# Changing a nanobody against an ATP-cone protein

The target is an ATP-cone domain-containing protein: MPKTVIKKDGRKEPFIKEKIVVSAVKSGASVEVARDIAEKIEEHPKDEIKTLWIRKQVSDELKLHNPDWLKRWYSYDKNVKRLHKYGY

The starting nanobody, numbered sequentially along its chain: EVQLVESGGGLVQAGGSLGLSCSASGLTFSSSIFGWYRQAPGKQREFVARIYKRGTTAYADTVKGRFTISRDNAKNTVYLQMNSLKPEDTAVYYCSSEDPSYTYYWGQGTLVTVSS

In silico complex, binder last:
Amino acid sequence: MPKTVIKKDGRKEPFIKEKIVVSAVKSGASVEVARDIAEKIEEHPKDEIKTLWIRKQVSDELKLHNPDWLKRWYSYDKNVKRLHKYGY
Amino acid sequence: EVQLVESGGGLVQAGGSLGLSCSASGLTFSSSIFGWYRQAPGKQREFVARIYKRGTTAYADTVKGRFTISRDNAKNTVYLQMNSLKPEDTAVYYCSSEDPSYTYYWGQGTLVTVSS
């Protein structure tokens, strides 16, 4: 199970699955779907995972549910999270 | 060894219904994520439906409202109920599972033919 997230610049922070839940909900997912996505990532067997890998997994899951959620995910990722450095 | 075996495919008239089954072995069924994909001749394989271990589902837009994915953990079986079938639903249907390492496993496929 992941314990550490490696940021794009190489910094390390604790893995917090609720950051994934919040990001998915803001993209339009229900809480139940967002928790299933976060749980899937949490069950990954590695101790350390990269932020970019997390982003890919979340976007891939959102696409399966609703293309509009994926569209909002990219808009949020580019304009809000990256500029404010919140979430993953 | 993970094995996924589909059954229930066949010939059905447009507007009809058909139920597919996928029997799974060699995995921990209750903690696995399952899905259905399909491939028509000369086309790329496409997503149909997904079911998470707690029963949350996702569907391709082309099948929403007509198809229902379900699972029975006691029987280690995943189902796809297909209603209001159209000729464009004609394809080989594949059961899939995904493990926590993001490895996909695939069944052999079952052919569904929808005639007008």
């Amino acid at each position: 199970m992941p314990k550490t997230v490696i940021k794009k610049d190489g910094r390390k922070e604790p893995f917090i699955k609720e950051k994934i839940v919040v990001s998915a909900v803001k993209s339009g997912a229900s809480v139940e779907v967002a928790r299933d996505i976060a749980e899937k990532i949490e069950e990954h067997p590695k101790d350390e995972i990269k932020t970019l890998w997390i982003r890919k997994q979340v976007s891939d899951e959102l696409k399966l549910h609703n293309p509009d959620w994926l569209k909002r995910w990219y808009s949020y990722d580019k304009n809000v999270k990256r500029l404010h450095k919140y979430g993953y | 060894e993970v094995q996924l075996v589909e059954s229930g495919g066949g010939l059905v008239q447009a507007g009809g219904s058909l139920g597919l089954s996928c029997s799974a072995s060699g995995l921990t069924f209750s903690s696995s994520i399952f899905g259905w994909y399909r491939q028509a001749p000369g086309k790329q394989r496409e997503f149909v439906a997904r079911i998470y271990k707690r029963g949350t589902t996702a569907y391709a837009d082309t099948v929403k409202g007509r198809f229902t994915i379900s699972r029975d953990n006691a029987k280690n079986t995943v189902y796809l109920q297909m209603n209001s079938l159209k000729p464009e639903d004609t394809a080989v249907y594949y059961c899939s599972s995904e493990d926590p390492s993001y490895t996909y496993y695939w069944g052999q496929g079952t052919l569904v033919t929808v005639s007008s």

Every structure and binding effect here is predicted by computation, not measured.

## 1. What comes of valine in place of the binder's Arg50 and arginine in place of Thr57?

The mutant badly underperforms the baseline, our starting design, in silico. Both positions lie in the binder's CDR2 loop. Arg50 forms a salt bridge with target Glu61 and rests against Leu64, despite the like-charged Lys40 nearby; Thr57 only grazes target His65. The mutant has no reliable pose, plausibly because valine cannot supply that bridge.

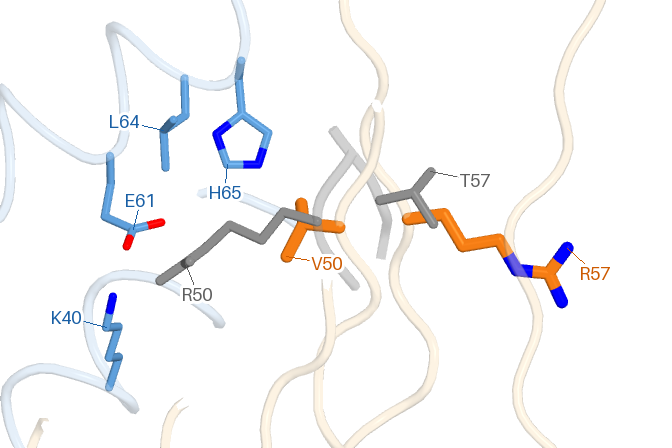
Valine at 50 and arginine at 57 near target Lys40, Glu61, Leu64 and His65, with old side chains gray, new ones orange and target residues blue. Only one of the repeated predictions is pictured each time, with dashes for its possible hydrogen bonds; the description keeps to bonds found in a majority of the models.

## 2. How about glutamate in place of Arg54 and tyrosine in place of Pro100?

The modelled interaction gets much weaker, with no dependable pose. Arg54, in CDR2, pairs with the target's acidic Asp36 and Glu39, which would probably repel a glutamate. The change also removes CDR3's Pro100 from against target Glu43.

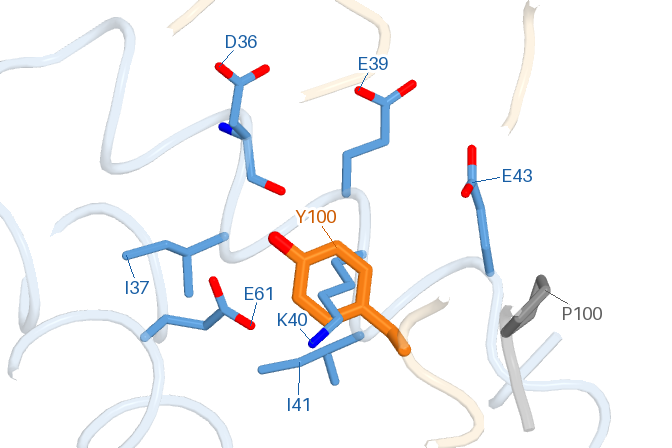
Tyrosine at 100, overlaid on the baseline pose, with target residues including Lys40 and Glu43.

## 3. And glycine in place of Arg50, with arginine in place of Tyr59?

This pair is far inferior by the score and cannot be placed with confidence. Glycine has no side chain to reach target Glu61 or Leu64. Tyr59 in CDR2 merely brushes target Leu64 and His65, so losing Arg50 seems the likelier cause.

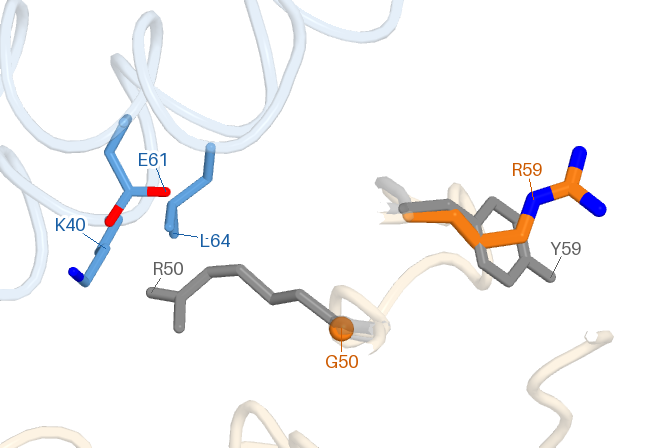
Glycine at 50 and arginine at 59, overlaid on the baseline pose, with target Lys40, Glu61 and Leu64.

## 4. What follows from aspartate in place of Arg50 and asparagine in place of Thr56?

The mutant underperforms heavily in silico, its pose uncertain. Aspartate might suit target Lys40, but it would also face the like charge of Glu61. Replacing CDR2's Thr56 may additionally disturb its packing against target Val33 and its hydrogen bond to Asp36.

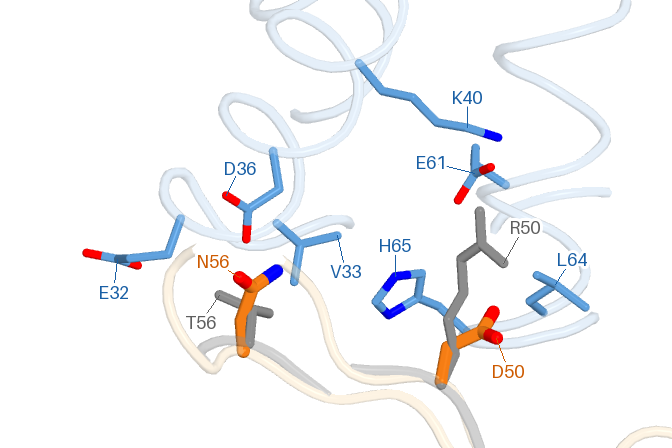
Aspartate at 50 and asparagine at 56, overlaid on the baseline pose, near target Val33, Asp36, Lys40 and Glu61.

## 5. What about asparagine in place of Arg54 and phenylalanine in place of Ser101?

The modelled interaction weakens sharply, and no clear pose emerges. Short, neutral asparagine cannot reproduce the salt bridges to target Asp36 and Glu39. Ser101 in CDR3 only skims target His44 and Pro45, and the effect of a bulky ring there cannot be separated out.

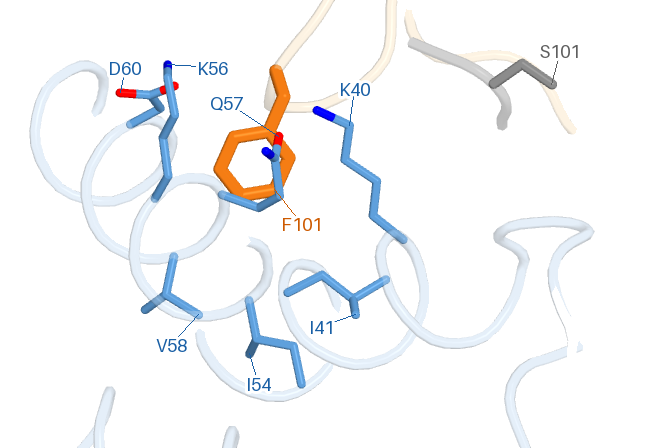
Phenylalanine at 101, overlaid on the baseline pose, with target residues including Lys40, Ile41 and Gln57.

## 6. How does the binder fare with asparagine in place of Arg50 and phenylalanine in place of Tyr52?

By the score it is much inferior, with no trustworthy pose. CDR2's Tyr52 lies against target Asp36, Glu61 and His65, hydrogen bonding to the latter two. Phenylalanine keeps the ring but lacks the hydroxyl, so together these changes probably strip Glu61 of its polar partners.

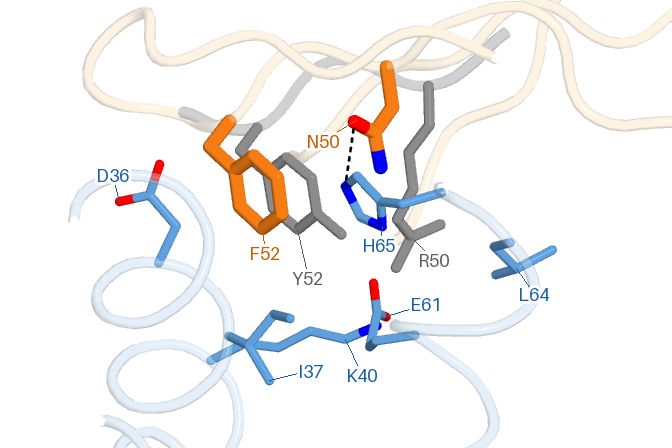
Asparagine at 50 and phenylalanine at 52 near target Asp36, Glu61, Leu64 and His65.

## 7. What happens with glutamine in place of Arg54 and serine in place of Tyr102?

In silico, the mutant underperforms by a wide margin and finds no convincing pose. Glutamine can hydrogen bond but offers target Asp36 and Glu39 no positive charge. Serine also drops the CDR3 ring that leans on target Lys40, Trp53 and Gln57, so this pair alone cannot show which loss matters.

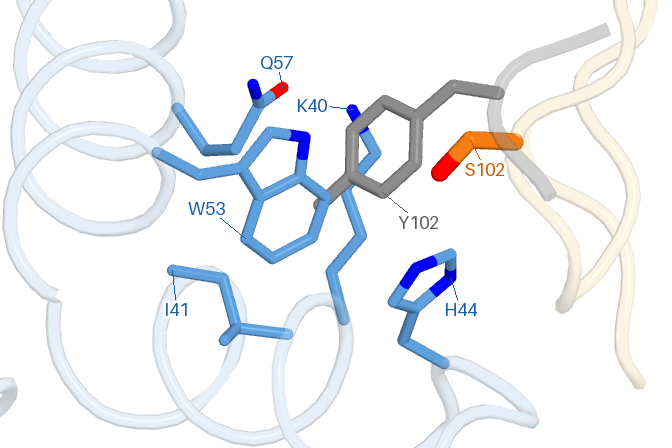
Serine at 102, overlaid on the baseline pose, near target Lys40, His44, Trp53 and Gln57.

## 8. And valine in place of Tyr52, with leucine in place of Glu98?

The modelled interaction becomes far weaker, its geometry unresolved. Glu98 in CDR3 makes a salt bridge with target Lys40, though it sits near the like-charged Glu61. Hydrophobic replacements can provide neither that bridge nor Tyr52's hydrogen bonds, a likely poor match for this charged surface.

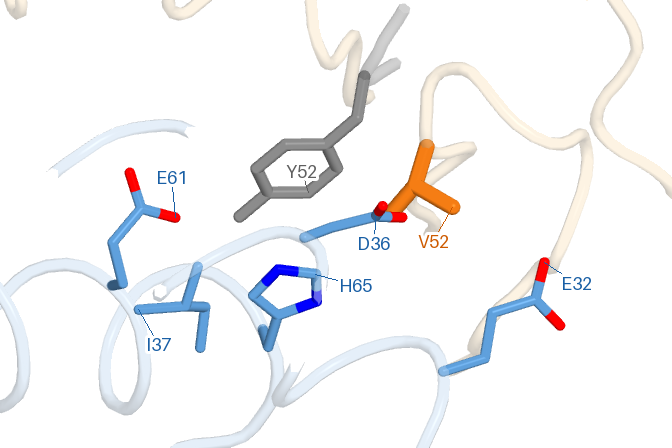
Valine at 52 with target residues including Asp36, Glu61 and His65.

## 9. What comes of methionine in place of Thr56 and asparagine in place of Ser101?

The mutant is inferior by the score, though less drastically than those before, and again lacks a reliable pose. Methionine is longer than threonine and has no hydroxyl for target Asp36, which may explain the decline. The change at the peripheral Ser101 could also contribute.

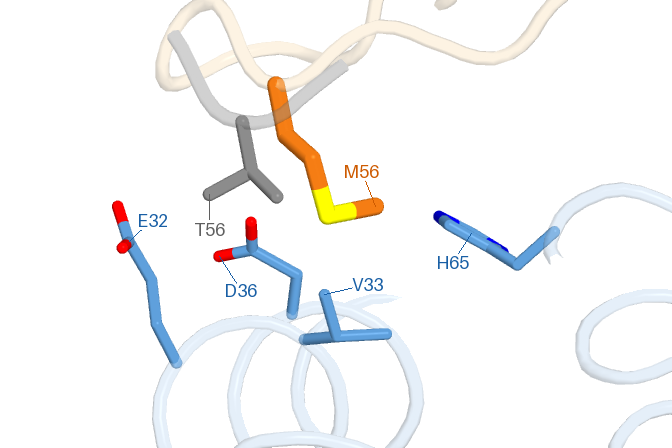
Methionine at 56 near target Glu32, Val33, Asp36 and His65.

## 10. How about valine in place of Ile33 and serine in place of Thr56?

The mutant performs about level with the baseline in silico. Valine in CDR1 rests on target Lys40 as isoleucine does. Serine keeps the contact with target Val33 and the hydrogen bond to Asp36, adding a backbone hydrogen bond to that aspartate, while binder Arg54 now packs against Glu39. Neither change is kept.

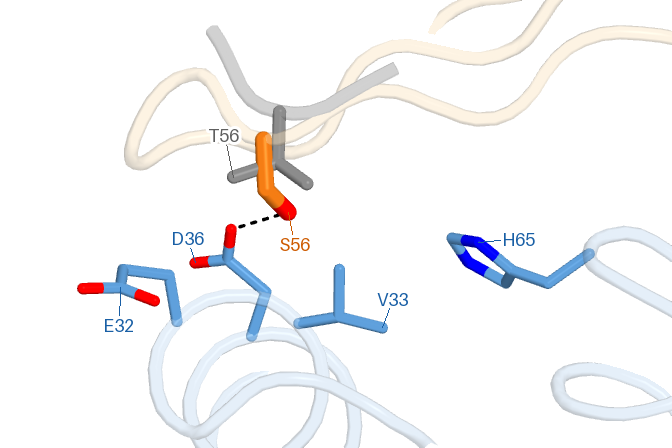
Serine at 56 near target Glu32, Val33, Asp36 and His65.

## 11. What follows from valine in place of Tyr59 and glutamate in place of Pro100?

The modelled interaction is essentially unchanged, so the baseline stays. Valine loses Tyr59's faint touch on target Leu64 and His65. Glutamate still lies against target Glu43 and gains a backbone hydrogen bond to His44. Both positions appear tolerant, although opposing effects could be cancelling.

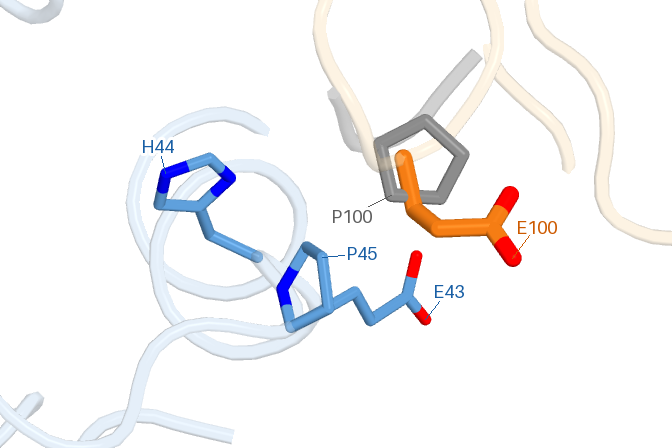
Glutamate at 100 beside target Glu43, His44 and Pro45.

## 12. What about asparagine in place of Tyr52 and serine in place of Arg54?

The mutant underperforms severely in silico, with no settled pose. Both replacements are polar, but they probably lack the reach to stand in for the tyrosine at target Glu61 and His65, or the arginine at Asp36 and Glu39.

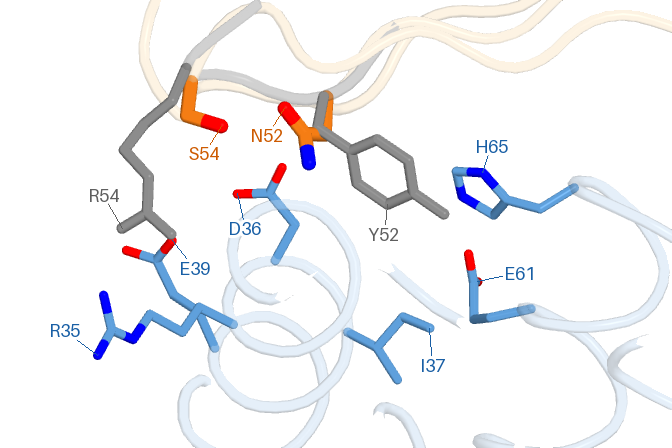
Asparagine at 52 and serine at 54, overlaid on the baseline pose, near target Asp36, Glu39, Glu61 and His65.

## 13. And tyrosine in place of Lys53, with phenylalanine in place of Ala58?

These CDR2 changes are far inferior by the score and leave the pose in doubt. Tyrosine cannot make Lys53's salt bridges with target Glu39 and Glu43. Little Ala58 nestles against target Leu64 and His65, where phenylalanine may be too large.

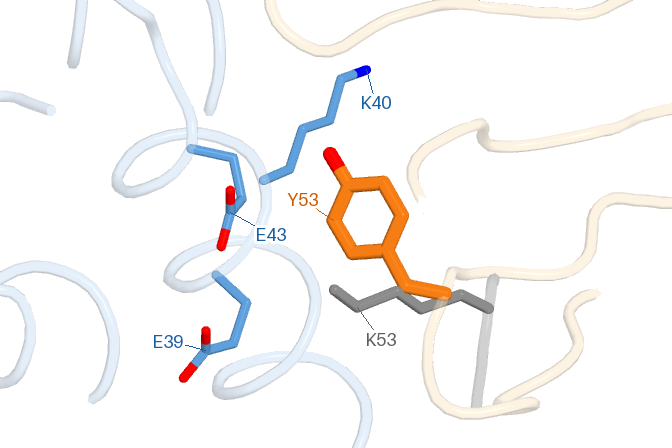
Tyrosine at 53 near target Glu39, Lys40 and Glu43.

## 14. What happens with asparagine in place of Lys53 and lysine in place of Arg54?

The modelled interaction gets considerably weaker, without a credible pose. Position 54 stays positive, but position 53 loses its charge. A lone lysine may be too little for target Asp36, Glu39 and Glu43, or arginine's broad, forked tip may itself matter.

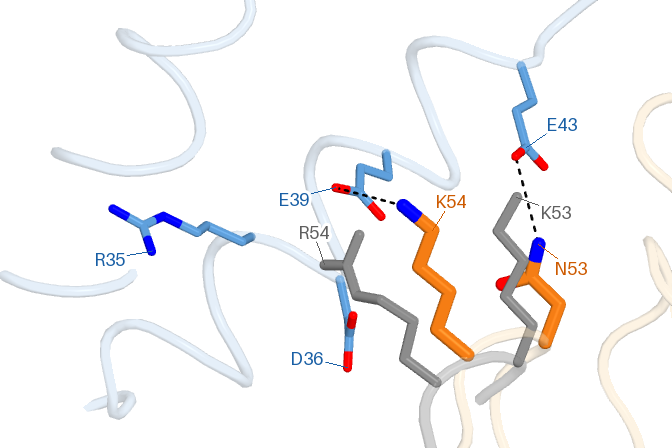
Asparagine at 53 and lysine at 54 near target Arg35, Asp36, Glu39 and Glu43.

## 15. How does the binder fare with asparagine in place of Ser32 and serine in place of Thr56?

The mutant outperforms the baseline in silico, and both changes carry forward. Ser56 again preserves the contacts with target Val33 and Asp36 and adds the backbone hydrogen bond. Position 32, in CDR1, has no lasting target contact before or after. Since Ser56 brings no net gain alongside Val33 in the binder (mutant 10), neither change can take sole credit.

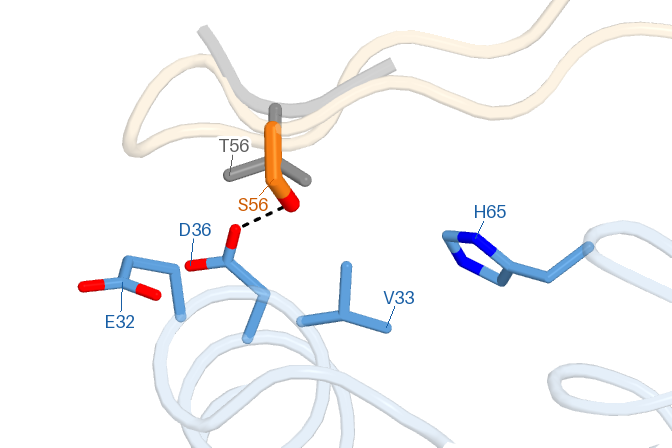
Serine at 56 with target Glu32, Val33, Asp36 and His65.

## 16. What comes of tyrosine in place of Phe34 and phenylalanine in place of Tyr104?

By the score, the mutant is comparable to the new baseline, and it is set aside. One change adds a hydroxyl in CDR1 and the other removes one in CDR3. Neither position touches the target consistently in either form, which fits the flat result.

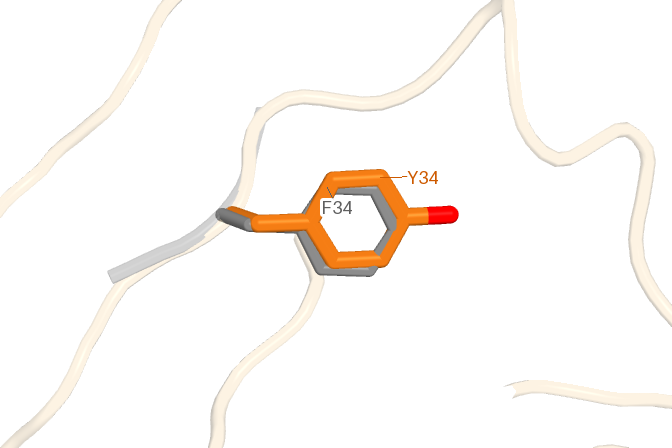
Tyrosine at 34, with no target residue close enough to draw.

## 17. How about glycine in place of Tyr102 and phenylalanine in place of Tyr104?

The modelled interaction gets stronger, and this mutant becomes the baseline. Tyr102 lies against target Lys40, His44, Trp53 and Gln57 and hydrogen bonds to the Lys40 backbone; glycine gives all of this up. Position 104 still makes no steady contact. Elsewhere, binder Ala58 gains packing against target Leu64, and Pro100 a backbone hydrogen bond to His44.

A more flexible CDR3 may settle better, but the contacts do not fully explain the gain, and glycine is never tested alone. The result does suggest that mutant 7 suffers more from losing Arg54 than from losing this ring.

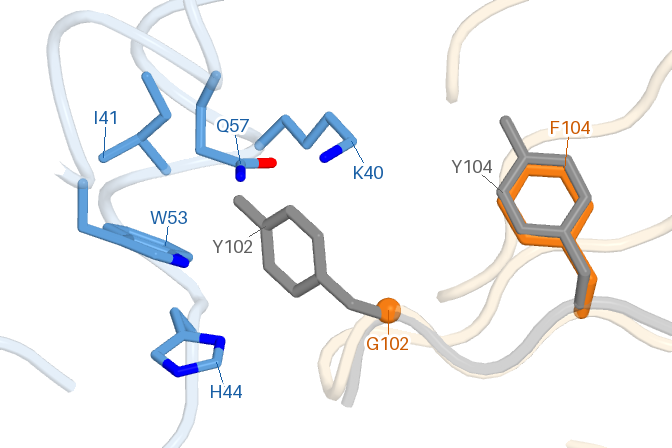
Glycine at 102 and phenylalanine at 104, with target Lys40, Ile41, His44, Trp53 and Gln57.

## The resulting design

The best design overall carries Asn32, Ser56, Gly102 and Phe104: EVQLVESGGGLVQAGGSLGLSCSASGLTFSSNIFGWYRQAPGKQREFVARIYKRGSTAYADTVKGRFTISRDNAKNTVYLQMNSLKPEDTAVYYCSSEDPSGTFYWGQGTLVTVSS

It far outperforms the starting nanobody in silico, with moderate confidence in the predicted interface.

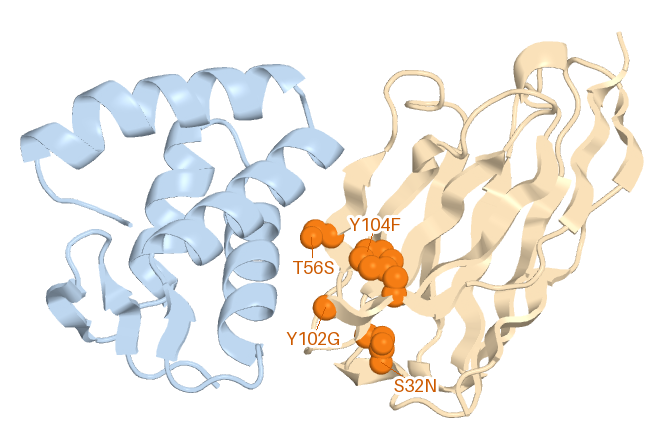
The final complex, target pale blue and binder pale orange, with side chains that differ from the start as orange spheres.

## What does this target want from a binder?

The predictions favor a positively charged CDR2 facing the target's acidic helices: Arg50 for Glu61, Lys53 for Glu43 and Arg54 for Glu39. They also favor Tyr52, with its ring and hydroxyl, at target Glu61 and His65, and a small hydroxyl-bearing residue at 56 for Asp36. Target Lys40 is met by the binder's acidic Glu98 and aliphatic Ile33, and Leu64 by framework Phe47 and compact Ala58.

Because changes come in pairs, these individual preferences are inferences. Still, every mutant that replaces binder residue 50, 52, 53 or 54 has a much weaker modelled interaction. The predictions argue against removing or reversing those charges, replacing Tyr52 or Glu98, or adding bulk at 56 and 58. They leave more freedom at binder positions 59, 100, 102 and 104.